# Mutating a nanobody against 8-oxo-dGTP diphosphatase

The starting design is a 125-residue nanobody with no reliably predicted position on its target, an 8-oxo-dGTP diphosphatase from the Parcubacteria group. All structures and outcomes here are computed, and nothing has been measured.

Target: MKIIYCADIIAHWNGLPNAFVVVERLGSVKGLAFPGGKQEDGELLSATAVRELAEETGLAFAPLGVLGTYAVDGRDPRGHYISTTFIGNASGTIRNEAGKTCTVILSKDLIIARKDEFVFDHFKMFTDYLARGGFHGSHQEGPQAAGLV

Starting nanobody: QVQLQESGGGLVQPGGSLRLSCAASGFTLSNYIMGWFRQAPGKEREFVAASNQSRGSTNYADSVKGRFTISTDNAKNTVYLQMNSLNSGDTAVYYCAAFDLNRRGNPGYPDPTYWGQGTQVTVSS

The predicted pose of the binder on its target:
Amino acid sequence: MKIIYCADIIAHWNGLPNAFVVVERLGSVKGLAFPGGKQEDGELLSATAVRELAEETGLAFAPLGVLGTYAVDGRDPRGHYISTTFIGNASGTIRNEAGKTCTVILSKDLIIARKDEFVFDHFKMFTDYLARGGFHGSHQEGPQAAGLV
Amino acid sequence: QVQLQESGGGLVQPGGSLRLSCAASGFTLSNYIMGWFRQAPGKEREFVAASNQSRGSTNYADSVKGRFTISTDNAKNTVYLQMNSLNSGDTAVYYCAAFDLNRRGNPGYPDPTYWGQGTQVTVSS
């Protein structure tokens, strides 16, 4: 059994507490997902997160913490994937990969309303993020709570 | 111009039923995810139910599954929330929401969301 390590990213768009970077996957596992991808040889997982966000969305990622590790059997239909999920901020100009992904900025409420469109265990990641109190624990939903930049 | 108007709230006994309506204008329901949210005093607004016609799906908060049913009438451009077996935990202002699927805005902005003014539901013995 081959284990594949990946990084996934829950990022606030430009530091706004109610704006999350989400991708619509057009490839092998279609649906909504948080950005992410496989670790490359010799790469730290934090570097994977920065690289994958930039490749999929054109955005620069400033990681501020780790939500956790997701290794539940069957979480990815393609194989045995273990994800480390990073939390942080994304900034810059959105640039989609033609024919592969489409970046959308979703509010908390819209993510919840569209929960069954999310693939993998990414909606569970999001509910875990919310249960932890979001960004910086007690800094949940407003500019003041998130330390607005 | 998108407008949402809720109606059908009121006072009801525990175990009772209410049907909320949300009349929409300025858009075609099939291009939107329609939802119901609620806010009790001193609490954050919480998700209740959503309908996504383009996928043929509905979603519910765990606390209301089996008791509440969201539905739509495209001819009347109206969304409903049938609420059965009400209890005191359901007391809140209920809001209709519409989430635009067209992505007409700049990709660098949050998705457009439209809210009604709310209708009060009070469950008391």

Numbering runs sequentially along each chain, without an antibody scheme. Target residues are labelled as such, and all others belong to the nanobody, whose variable loops are CDR1, CDR2 and CDR3.

## p.Gly108Glu and p.Pro110Gly

These CDR3 mutations add a negative charge and remove a rigid proline, at positions with no assignable contacts. Briefly, what do they do to binding?

They are predicted to impair it, so the starting design remains the running best. The placement is still uncertain, leaving no contacts to explain the decline.

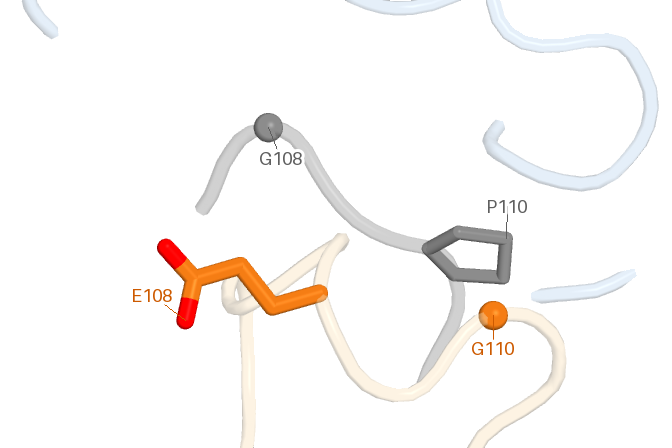
p.Gly108Glu and p.Pro110Gly, with the old binder overlaid on the new pose; close-ups show old side chains gray, new ones orange and target residues blue, though none is near enough here. Each close-up shows one of several predicted models, with close polar atoms joined by dashes; the description keeps to bonds found in a majority of the models.

## p.Asn59Ser and p.Pro110Ile

Asn59 in CDR2 shrinks to serine, and Pro110 in CDR3 becomes a branched hydrophobic residue. Neither has a defined partner beforehand. True or false: this variant would outperform the running best.

True, it is predicted to outperform it by far, and it becomes the running best. The nanobody now docks, with Ser59 lying against target Lys115 and hydrogen-bonding to target Asp116, while Ile110 meets target Trp13 and Ile105. Covering that hydrophobic patch plausibly anchors CDR3, although either mutation could contribute.

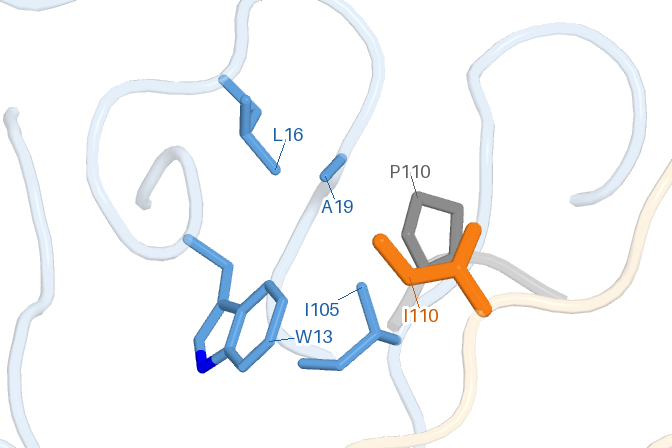
p.Pro110Ile beside target Trp13, Leu16, Ala19 and Ile105.

## p.Ser59Asn and p.Pro107Ser

Ser59, which contacts target Lys115 and Asp116, reverts to asparagine. CDR3's Pro107, resting on target Ile94 and Thr103, becomes serine. Where does this variant land relative to the running best?

Far below it in the prediction. The docking becomes uncertain even with Ile110 present. Losing the serine's hydrogen bond, the proline's rigidity and packing, or both could be responsible.

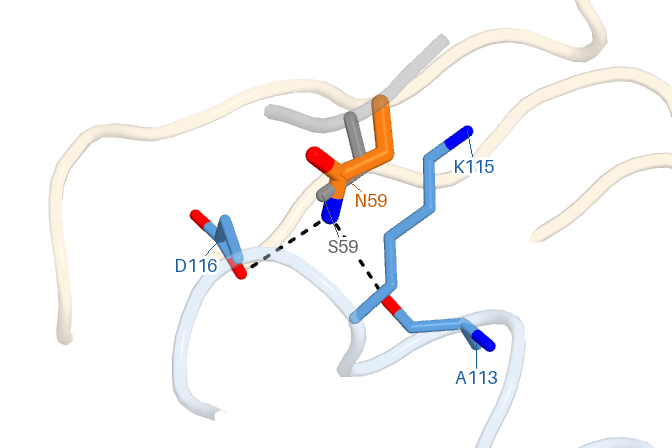
p.Ser59Asn near target Ala113, Lys115 and Asp116.

## p.Ser57Val

Ser57 in CDR2 has no lasting contact with the target. Could valine here give the binder a tighter hold?

No, the predicted hold is much looser, and no dependable pose remains. Contacts do not explain this, though a branched, nonpolar side chain might disturb the loop's shape.

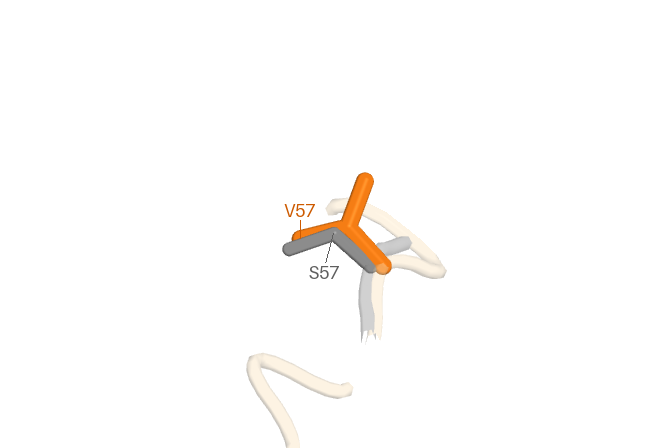
p.Ser57Val overlaid on the earlier design's pose, with no target residue close enough to draw.

## p.Ile33Leu

Ile33 in CDR1 leans on target Arg114, and leucine moves its branch one carbon outward. Does this variant bind less or more avidly than the running best?

More avidly, according to the model, and it becomes the running best. Leu33 still meets target Arg114, and Leu101 gains contact with target Leu110. Meanwhile, Ser59 stops packing against target Lys115, and Phe99 against target Ala113. The new shape seems to let neighbouring side chains settle more favorably.

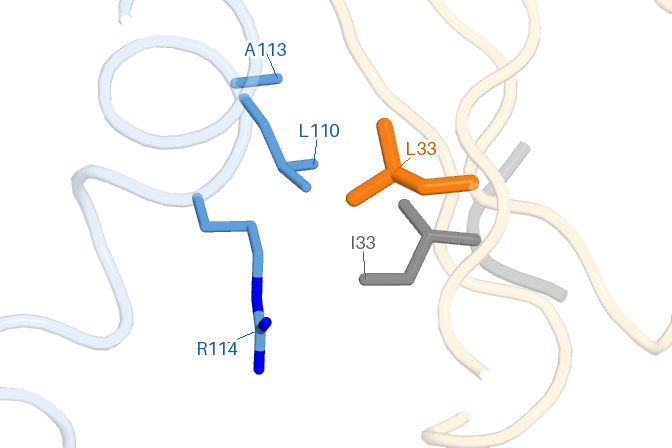
p.Ile33Leu with target Leu110, Ala113 and Arg114.

## p.Arg55Ser

Arg55 in CDR2 lies against target Glu117 and forms a salt bridge with it, but is also near the positive target Arg114. What is your verdict on serine here: a help, a hindrance, or neither?

A major hindrance to predicted binding. The nanobody loses its defined placement, suggesting that the salt bridge is worth more than any relief from charge repulsion.

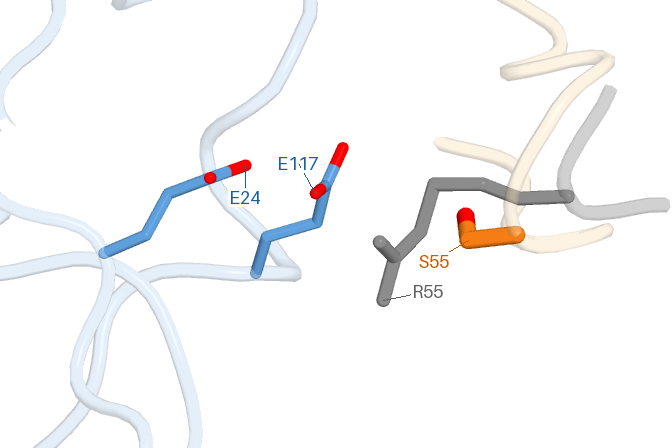
p.Arg55Ser with target Glu24 and Glu117.

## p.Ala50Ser

Ala50 in CDR2 sits against target Ala113, and serine adds a hydroxyl. In brief, how does that affect binding?

It has essentially no predicted effect, and Ala50 stays. Ser50 keeps the packing and hydrogen-bonds to the backbone of target Ala113. Ser59 regains target Lys115, but Ile110 loses target Trp13. These changes may cancel, and a buried hydroxyl must also pay for leaving water.

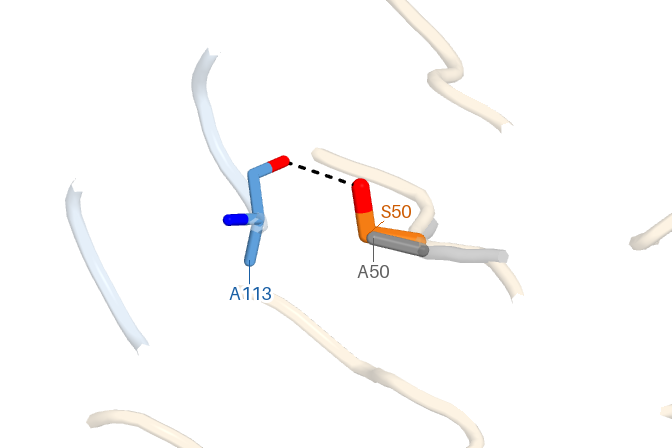
p.Ala50Ser next to target Ala113.

## p.Ser59Glu and p.Arg104Ser

Ser59 hydrogen-bonds to target Asp116, while Arg104 in CDR3 forms a salt bridge with target Glu24 and touches target Val104. True or false: the variant replacing both would outperform the running best.

False, it is predicted to underperform badly, with no settled pose. Glutamate may repel target Asp116, and serine cannot form the salt bridge. Their separate costs are unknown.

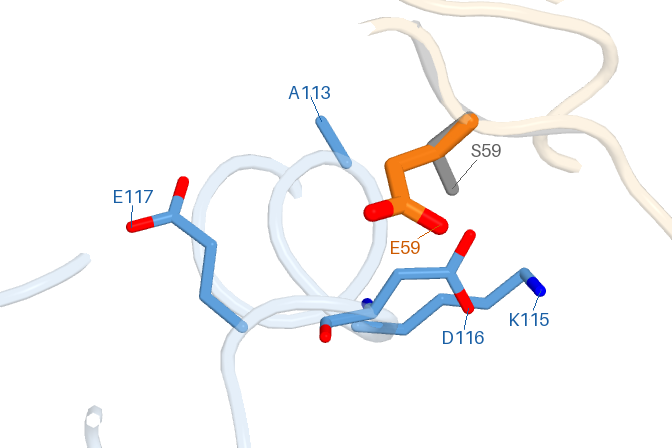
p.Ser59Glu overlaid on the earlier design's pose, with target Ala113, Lys115, Asp116 and Glu117.

## p.Pro107Leu and p.Tyr114Phe

In the running best, neither CDR3 residue holds a steady contact with the target. One mutation frees the backbone from a ring, and the other removes a hydroxyl. Does this variant land above, below or on par with the running best?

Below it, as modelled. The nanobody shifts, Leu107 only grazes target Trp13, and Phe114 finds no partner. Leu33 gains target Ala113, while Leu101 loses target Leu110. Proline may help shape the loop, but its role is not isolated.

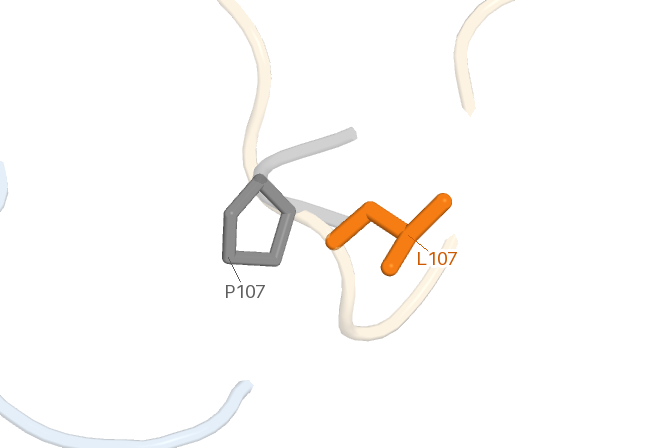
p.Pro107Leu, with the old binder overlaid on the new pose and no target residue within drawing range.

## p.Asp111Ser and p.Pro112Gln

Asp111 and Pro112 in CDR3 lack persistent target contacts, and both become neutral polar residues. Could this tighten the binder's hold?

Yes, a tighter hold is predicted, and both mutations join the running best. The pose moves, yet Ser111 merely brushes target Leu110 and Gln112 has no regular partner. Direct contacts explain little, so the benefit may come from altered loop shape or charge.

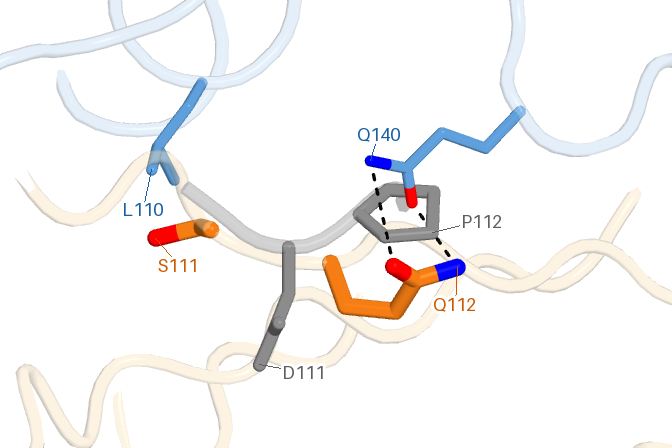
p.Asp111Ser and p.Pro112Gln with target Leu110 and Gln140.

## p.Arg55Lys and p.Ile110Leu

Arg55 now forms salt bridges with target Glu24 and Glu117, and Ile110 covers target Trp13 and Ile105. Would you say this variant binds less or more avidly than the running best?

About equally avidly in the model, so neither mutation is kept. Lys55 touches target Glu117 without either salt bridge and remains near target Arg114. Leu110 retains only target Ile105. Preserving positive charge and hydrophobicity appears sufficient here, despite the lost contacts.

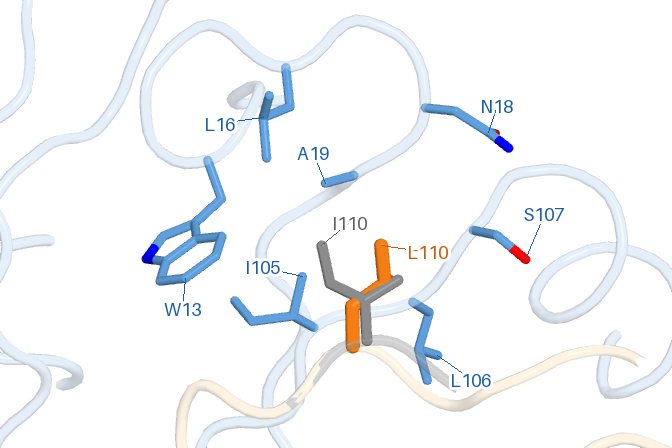
p.Ile110Leu among target residues including Trp13, Leu16, Ala19 and Ile105.

## p.Ala50Thr and p.Arg103Tyr

Ala50, against target Ala113, grows to threonine. CDR3's Arg103, against target Val104, becomes aromatic. Is the pair a help, a hindrance, or neither?

A large hindrance, the model predicts, despite several new contacts. Thr50 hydrogen-bonds to the backbone of target Ala113. Tyr103 touches target Val104 and Leu106 and hydrogen-bonds to target Arg114. However, the pose shifts, Asn52 loses its hydrogen bond to target Glu117, and target Glu24 pairs with Arg104 instead of Arg55. The new shapes may displace CDR2 from a better arrangement, though neither mutation can be blamed alone.

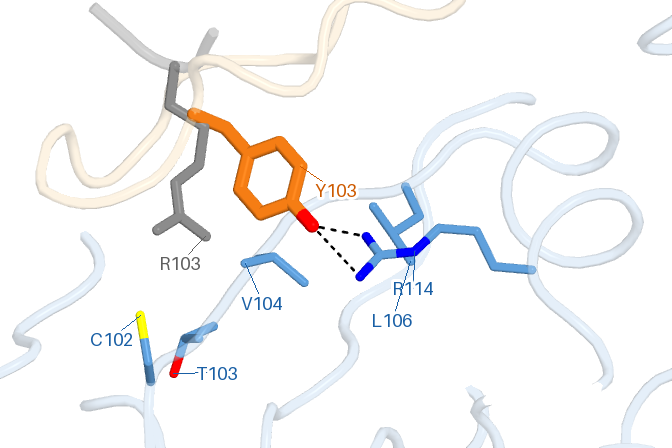
p.Arg103Tyr with target residues including Val104, Leu106 and Arg114.

## p.Arg55Lys and p.Gly108Asp

Arg55 bridges target Glu24 and Glu117, while Gly108 skims target Trp13, Ile94 and Ile105. Briefly, what do lysine and aspartate here mean for binding?

Little change is predicted, and the running best stands. Lys55 keeps both salt bridges and Asp108 rests on target Trp13, while Asn52 loses its bond to target Glu117. Lysine again seems an adequate source of positive charge.

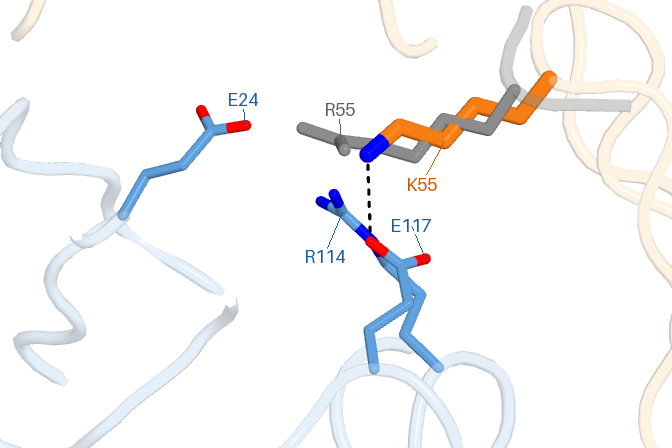
p.Arg55Lys with target Glu24, Arg114 and Glu117.

## p.Ile110Thr

Ile110 nestles against target Trp13 and Ile105. Threonine is similarly branched, but smaller and polar. True or false: this variant would outperform the running best.

False, it is expected to fall far short, and its docking is no longer reliable. Together with the tolerated leucine, this single mutation suggests that the patch needs a sizeable hydrophobic partner.

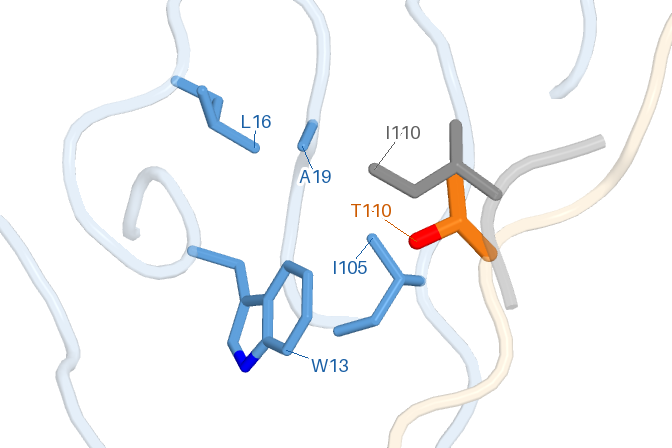
p.Ile110Thr beside target Trp13, Leu16, Ala19 and Ile105.

## p.Gln112Asn

Gln112 has no stable target partner, and asparagine shortens it by one carbon. Where does this variant stand relative to the running best?

On par in the prediction, so Gln112 stays. Asn112 also lacks a steady contact, which probably makes the amide's reach unimportant.

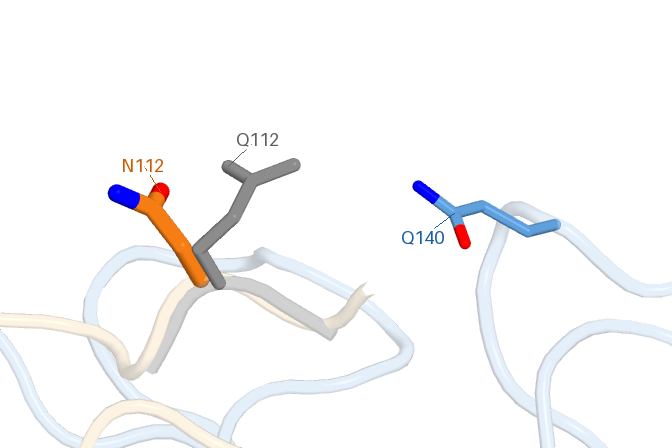
p.Gln112Asn with target Gln140.

## p.Arg103Trp

Arg103 lies along target Val104, and tryptophan replaces its flexible chain with a broad ring system. Could that give a tighter hold?

No, the computed hold is looser. Trp103 makes no lasting target contact, perhaps because its rigid rings cannot follow the surface as arginine does.

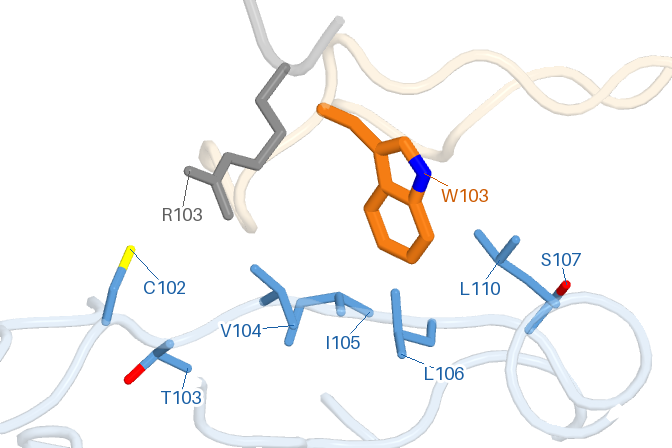
p.Arg103Trp with target Cys102 through Ser107 and target Leu110.

## What the predictions favor

The overall best design carries p.Ile33Leu, p.Asn59Ser, p.Pro110Ile, p.Asp111Ser and p.Pro112Gln. It has a confidently modelled interface and is predicted to bind far better than the starting design.

Final nanobody: QVQLQESGGGLVQPGGSLRLSCAASGFTLSNYLMGWFRQAPGKEREFVAASNQSRGSTSYADSVKGRFTISTDNAKNTVYLQMNSLNSGDTAVYYCAAFDLNRRGNPGYISQTYWGQGTQVTVSS

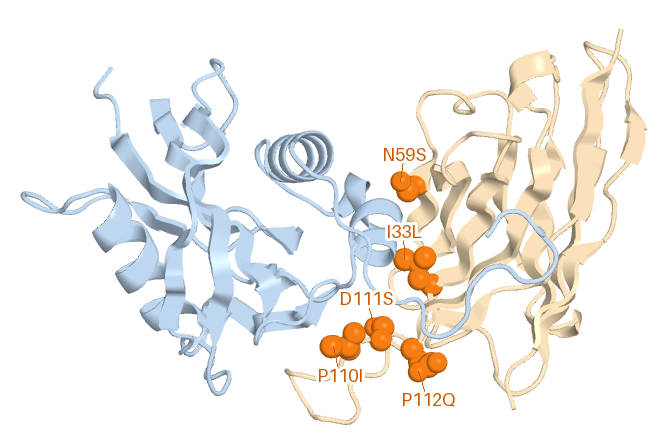
The final complex, with the target pale blue, the binder pale orange and side chains that differ from the start as orange spheres.

The predictions favor a sizeable aliphatic residue at position 110, facing target Trp13 and Ile105, and a long positive side chain at 55, facing target Glu24 and Glu117. They also favor leucine at 33, against target Ala113 and Arg114. Serine at 59, bonding to target Asp116, appears valuable, as do Arg104, Pro107 and the Ser111–Gln112 pair, but that evidence comes from double mutations. Alanine or serine suits position 50, and flexible Arg103 suits target Val104.

Untested positions complete the modelled interface. Phe37, Phe47, Phe99 and Leu101 cover the target's helical stretch from Asp109 to Lys115. Arg45 pairs with target Asp109, Asn52 hydrogen-bonds to target Glu117, and the Tyr60 backbone bonds to target Lys115.

The predictions argue against small polar residues at 55 or 110, valine at 57 and tryptophan at 103. Less certainly, they disfavor an acid at 59 or the loss of charge at 104. Extra hydrogen bonds do not guarantee better predicted binding, and loop residues with no direct contact can still matter greatly.